User: The target is a Prochlorococcus protein annotated as a pollen allergen.

Target sequence: MKIFSNLFYFYLSFLLFILNFASYSYAIGNVEWVLLKENDDGKEWLDKGSIKPLPNGEISVLTKFFKNPTNSDDDGELSLYVMRINCNEKKFKDTSINGIPQFNSKWQTSNNDELIDVVIENSCSEFINNG

Starting minibinder: SPLINKIVKFIKKLYGLTDEEAKDLERRLEKASSKEEMAEAIYDFLKGSKNPKAQEMYEEWATIARSPENAELLLELVIKKVNQ

Predicted structure:
């Protein structure tokens, strides 16, 4: 077997290995917080760089919610959600709350929660437009 | 430290870590000198763990901790939880 053939296979294998790592990193972008909506309950952000395609028209997204204070002893409360969204059915589930996996979460509709609605609309729109 | 002990106890209970796994997490956290380094220590522990629930937690943690700011925020939320 010629020396150049062995070096060529080594470089090709190394490049394929590197491309696999790069593909993993490229699947999730830089953090980009965008405020989607405020209401009397609080403020909802979407991290546009977190939108990760999954099989069957599903995506994973990172959001954060700031709950407005309800009294003088309350400074408000920030929460982080990782949500799995089925863009075809307009259903979602929380897969993580504040870094804590939700092992038994169930698919559900927004049930007219306007903050969840805007998350579904904006994240699925980004997925479709960039897919 | 009392904070590290609370964090380790919380994560151990949440994911059913063995005593050896909890001790490994404790040693990693004891080397950290900032909230950012503590978050990195947890991330590295989860990434390298063979515990199936820790691997699922790593995937959620990896989704969040894509910047130093997010990693620090995530740790602050954990600290708030263990101190309540």

Advisor: All structures and binding outcomes here are computed predictions, not measurements.

User: The first trial puts proline in place of the binder's Leu77, which rests against target Leu80 and Asn98 from helix 5. Should I worry about binding?

Advisor: Yes, binding is predicted to worsen. Proline keeps Asn98 but loses Leu80, and binder Leu73 loses target Leu78. Proline has less reach and lacks a backbone NH, so it probably also disturbs the helix.

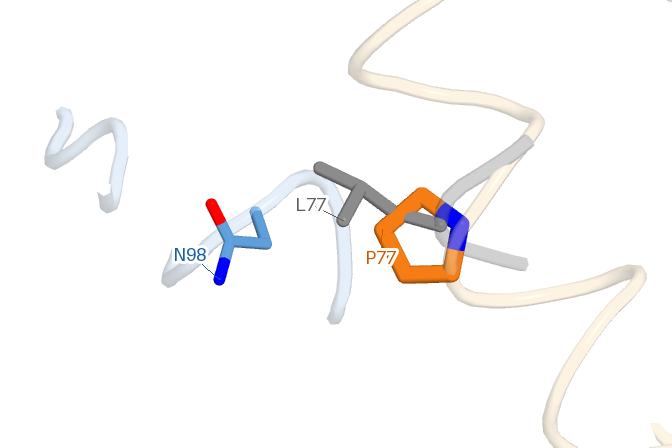
Proline (orange) in place of Leu77 (gray) near target Asn98 (blue), with the old binder laid onto the new pose. Each close-up shows one of several predicted models, with close polar atoms joined by dashes; a bond that most other predictions lack is treated as absent in the text.

User: Binder Ser67, in a loop, touches target Val31. With asparagine in its place, is binding tighter than for the parent sequence?

Advisor: No, predicted binding is weaker. Asparagine still meets Val31, but binder Arg66 no longer does, suggesting that the larger side chain crowds the loop.

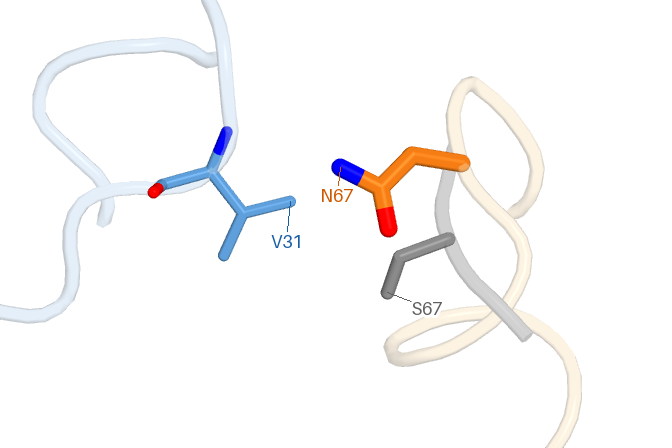
Asparagine in place of Ser67, beside target Val31.

User: Binder Phe10, in helix 1, lies against target Ile100. True or false: tryptophan in its place would favor binding.

Advisor: False; predicted binding is about the same, so phenylalanine stays. Tryptophan also contacts Ile100, and binder Arg66 gains a hydrogen bond to the target's Gly49 backbone. Either aromatic ring seems adequate here.

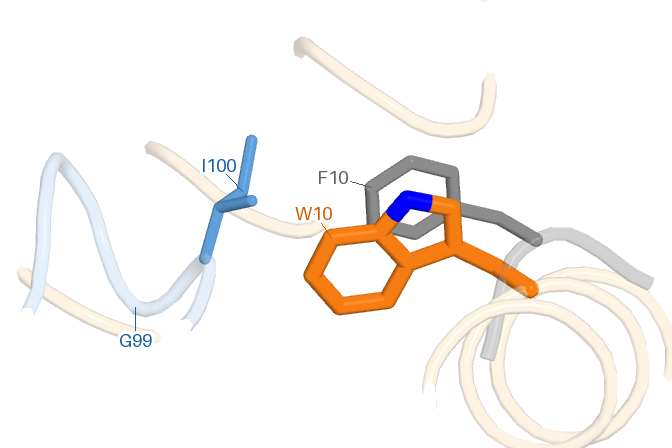
Tryptophan in place of Phe10, with target Gly99 and Ile100.

User: Binder Asn70, in helix 5, touches target Val31 and hydrogen-bonds to Trp33. With isoleucine in its place, does the binder bind more or less avidly?

Advisor: Less avidly, the prediction suggests. Isoleucine contacts target Val31, Trp33 and Leu62 but cannot form the hydrogen bond. A branched, nonpolar side chain may fit this spot less well than an amide.

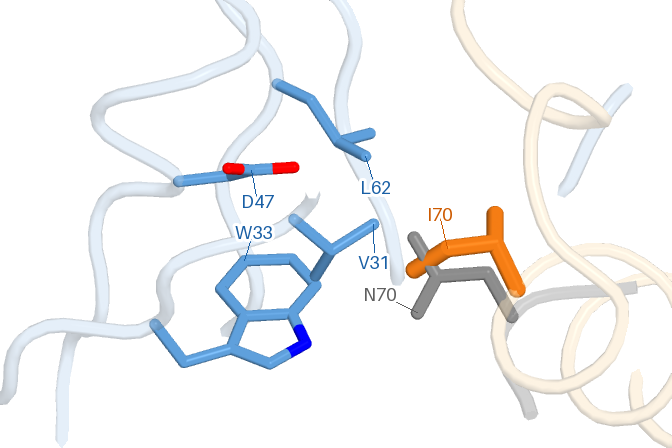
Isoleucine in place of Asn70, among target Val31, Trp33, Asp47 and Leu62.

User: The binder's loop residue Arg66 touches target Ile28, Val31 and Ser50, hydrogen-bonds to the Gly29 backbone and forms a salt bridge with Asp47. Should I worry about tryptophan in its place?

Advisor: Yes, binding is expected to suffer. Tryptophan lies along the target from Ile28 to Val31, without the salt bridge or hydrogen bond. Ring packing apparently cannot replace those polar links.

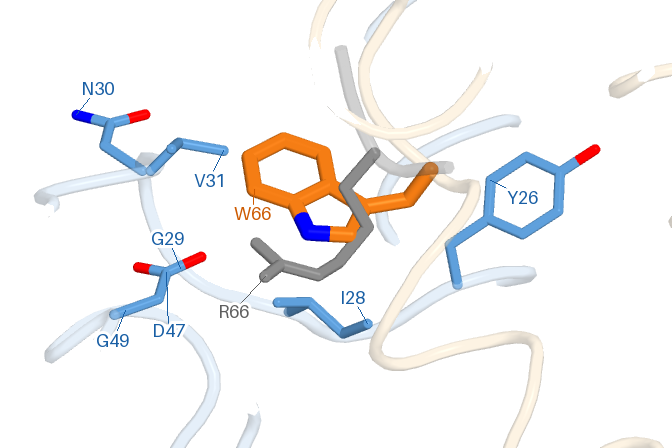
Tryptophan in place of Arg66, with target Ile28 through Val31 and Asp47.

User: Binder Glu56, in helix 4, sits against target Phe103. Does phenylalanine in its place bind more tightly?

Advisor: Yes, it is predicted to bind far more tightly, and this becomes the parent sequence. The ring contacts target Thr95 as well as Phe103. Binder Glu60 gains a hydrogen bond to target Ser96, and binder Trp61 gains one to the Gly99 backbone. An aromatic neighbor probably suits Phe103 better than a carboxylate does, and may help seat the helix.

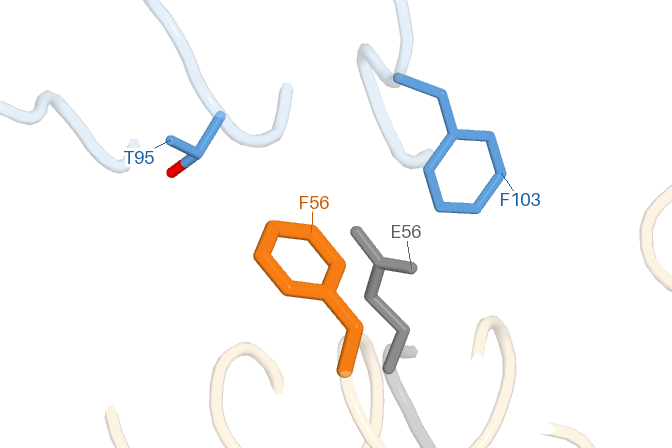
Phenylalanine in place of Glu56, with target Thr95 and Phe103.

User: True or false: tyrosine in place of Ser67, the binder loop residue touching target Val31, would favor binding.

Advisor: False; it is predicted to disfavor binding strongly. No reliable bound arrangement emerges, so its contacts are unknown. Together with the asparagine trial, this suggests there is room only for a small residue.

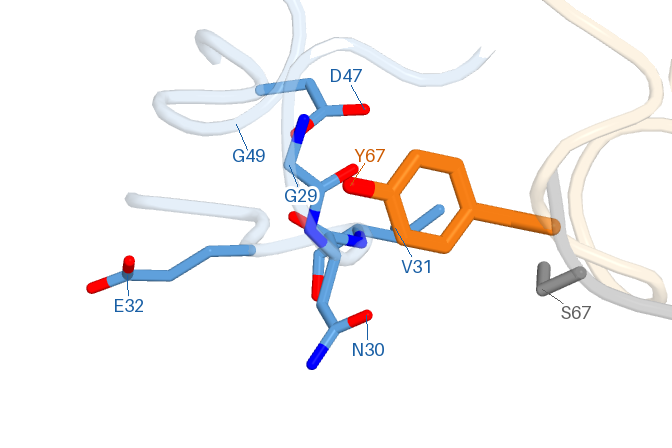
Tyrosine in place of Ser67, laid onto the earlier design's pose near target Gly29 through Glu32.

User: Binder Arg66 now touches target Ala27, Val31 and Ser50, keeping its links to Gly29 and Asp47. With lysine in its place, is binding more or less avid?

Advisor: Much less avid, by prediction. Lysine contacts only target Ile28. Binder Ile64 picks up target Leu62, but binder Asn70 loses Val31 and Glu60 loses a hydrogen bond to Ser96. Charge alone seems insufficient: arginine's reach and guanidinium group probably let it engage Gly29 and Asp47 together.

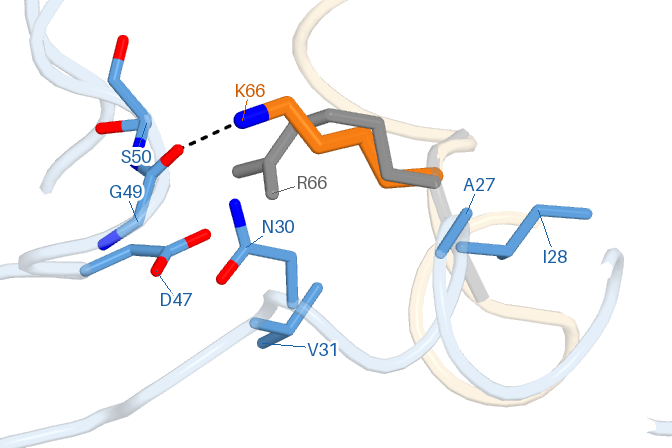
Lysine in place of Arg66, with target Ala27, Ile28, Val31, Asp47 and Ser50.

User: Binder Tyr43, in helix 3, leans on target Tyr26. I'm worried serine in its place might wreck binding. Should I be?

Advisor: No, it is predicted to enhance binding, and the mutation is carried forward. Serine makes no persistent target contact. Binder Thr63 gains target Val82, while binder Leu14 slips from Pro101. Removing the ring may let the binder settle differently, though the contacts offer no clear explanation.

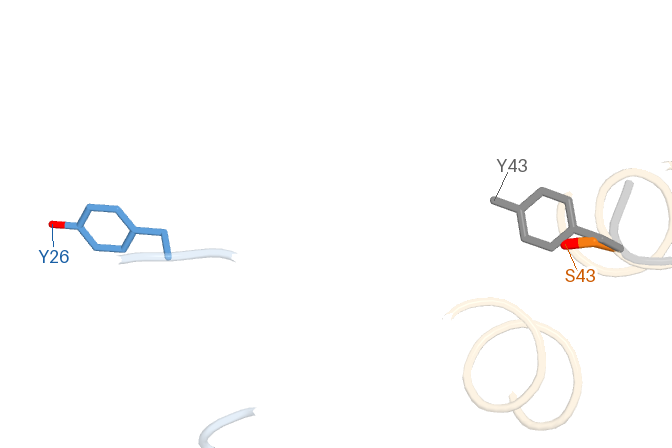
Serine in place of Tyr43, with target Tyr26.

User: Binder Lys53, in helix 4, contacts target Phe103. Does phenylalanine in its place bind more tightly than the parent sequence?

Advisor: No, modelled binding is weaker. The ring also meets Phe103, and binder Leu14 regains target Pro101, so the contacts leave the decline unexplained.

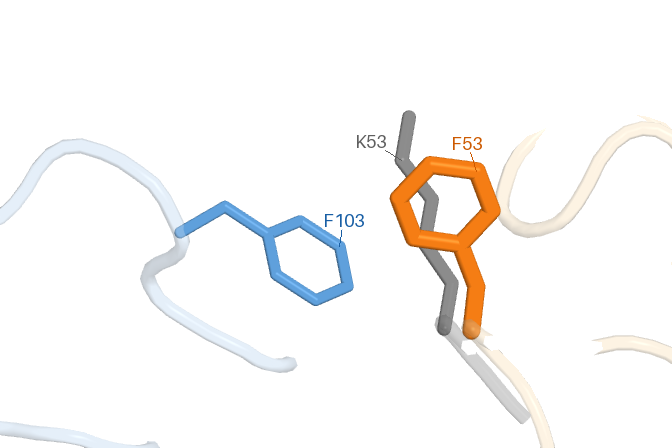
Phenylalanine in place of Lys53, beside target Phe103.

User: Binder Lys81, in helix 5, has no lasting contact with the target. True or false: arginine in its place would favor binding.

Advisor: False; computed binding is essentially unaffected, and lysine stays. Arginine reaches target Ile100, but that contact apparently adds little.

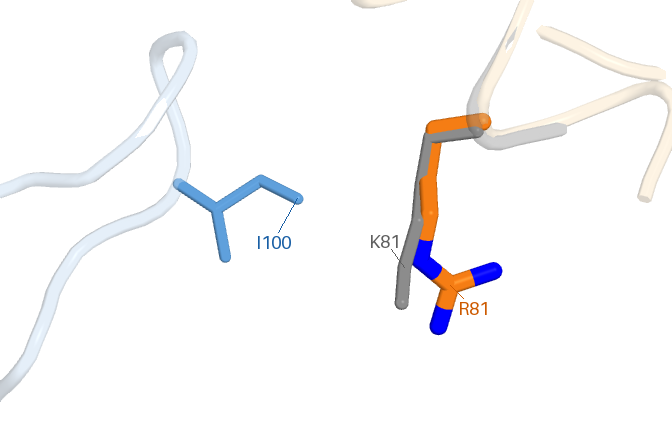
Arginine in place of Lys81, near target Ile100.

User: Binder Leu14, in helix 1, only grazes target Pro101. With isoleucine in its place, does the binder bind more or less avidly?

Advisor: Less avidly, according to the prediction, even though isoleucine rests more fully on Pro101. The contacts don't account for this; branching near the backbone may suit the helix less well.

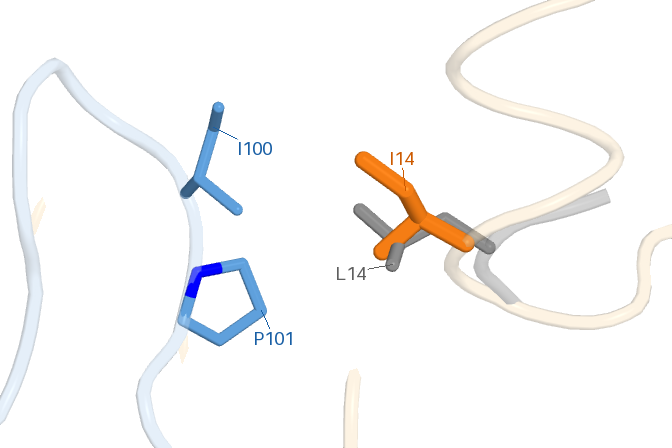
Isoleucine in place of Leu14, with target Ile100 and Pro101.

User: Binder Leu73, in helix 5, nestles against target Leu78 and Leu80. Is histidine in its place cause for worry?

Advisor: Yes, binding is predicted to worsen sharply. Histidine keeps only Leu78. The binder also loses Glu60's packing against target Thr95, Trp61's hydrogen bond to Gly99 and Thr63's contact with Val82. A polar ring probably fits this hydrophobic patch poorly and unsettles helix 4 too.

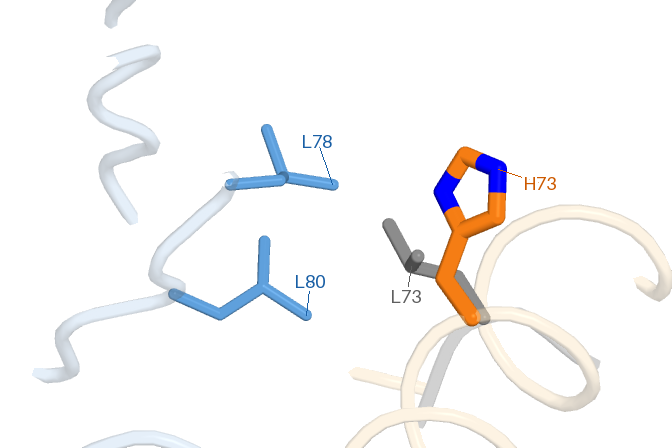
Histidine in place of Leu73, with target Leu78 and Leu80.

User: Binder Glu60, in helix 4, touches target Val82, Thr95 and Ser96, hydrogen-bonding to Thr95 and to Ser96's side chain and backbone. Does lysine in its place tighten binding?

Advisor: No, predicted binding is weaker. Lysine keeps the same neighbors but none of the hydrogen bonds, and binder Trp61 loses its bond to target Gly99. The site likely needs an acceptor, which lysine's side chain cannot supply.

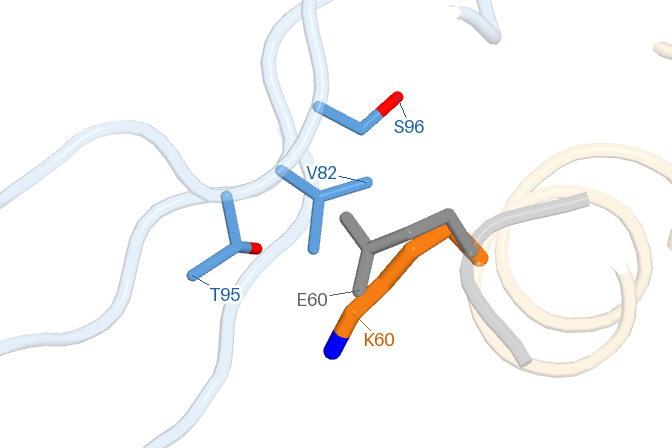
Lysine in place of Glu60, with target Val82, Thr95 and Ser96.

User: Binder Leu74, in helix 5, just brushes target Asn98 and Gly99. True or false: threonine in its place would favor binding.

Advisor: False; predicted binding is far worse, and the binder cannot be placed on the target with confidence. Such light contacts hardly explain this. Leucine may instead support the binder's own fold, which a smaller, polar residue could loosen.

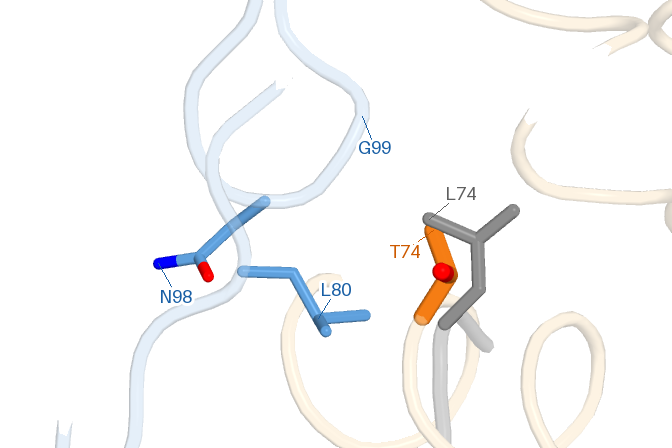
Threonine in place of Leu74, with target Leu80, Asn98 and Gly99.

User: Binder Tyr15, in helix 1, lies against target Phe103. With leucine in its place, is binding more or less avid?

Advisor: More avid, the prediction suggests, so the mutation is kept. Leucine only skims Phe103, but binder Leu14 now contacts target Ile100, Pro101 and Phe103. The smaller residue may let its neighbor move in, outweighing binder Asn70's lost hydrogen bond to target Trp33.

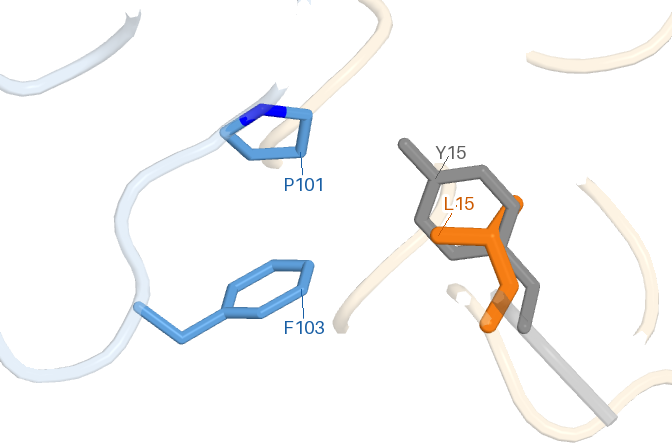
Leucine in place of Tyr15, with target Pro101 and Phe103.

User: Which design comes out best, and what does this target want from a binder?

Advisor: The best carries phenylalanine in place of Glu56, serine in place of Tyr43 and leucine in place of Tyr15. It is predicted to bind far better than the starting design, with a confidently modelled interface.

Final sequence: SPLINKIVKFIKKLLGLTDEEAKDLERRLEKASSKEEMAEAISDFLKGSKNPKAQFMYEEWATIARSPENAELLLELVIKKVNQ

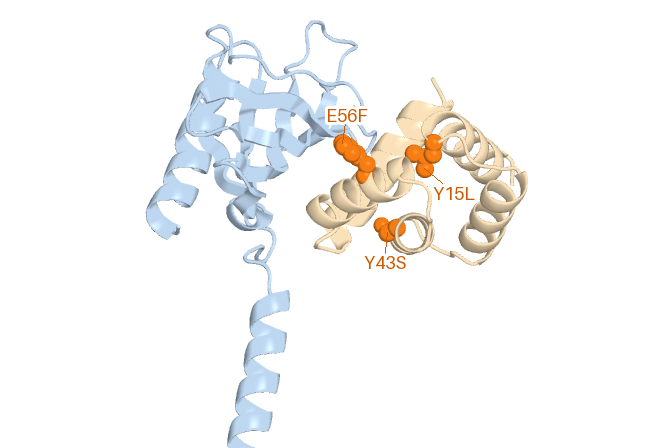
The final complex, with the target pale blue, the binder pale orange and the changed side chains as orange spheres.

The predictions favor hydrophobic cover over two target patches. Binder Phe10, Leu14, Phe56 and Met57 cover the loop bearing Ile100, Pro101 and Phe103, with the aromatic ring at 56 giving the largest gain. Binder Leu73, Leu77, Thr63 and Ile64 cover the strand surface of Leu78, Leu80 and Val82.

They also favor specific polar partners: arginine at binder position 66 for target Asp47 and the Gly29 backbone, and glutamate at 60 for Thr95 and Ser96, alongside Trp61's bond to the Gly99 backbone. Elsewhere in the binder, they prefer serine at 43 and 67, asparagine at 70, and leucine at 14, 15 and 74.

They argue against bulk at 67, replacing Arg66 even with lysine, reversing the charge at 60, polar residues at 73 or 74, and proline at 77. Added hydrophobicity is not enough by itself, since phenylalanine at 53 and isoleucine at 70 both weaken predicted binding.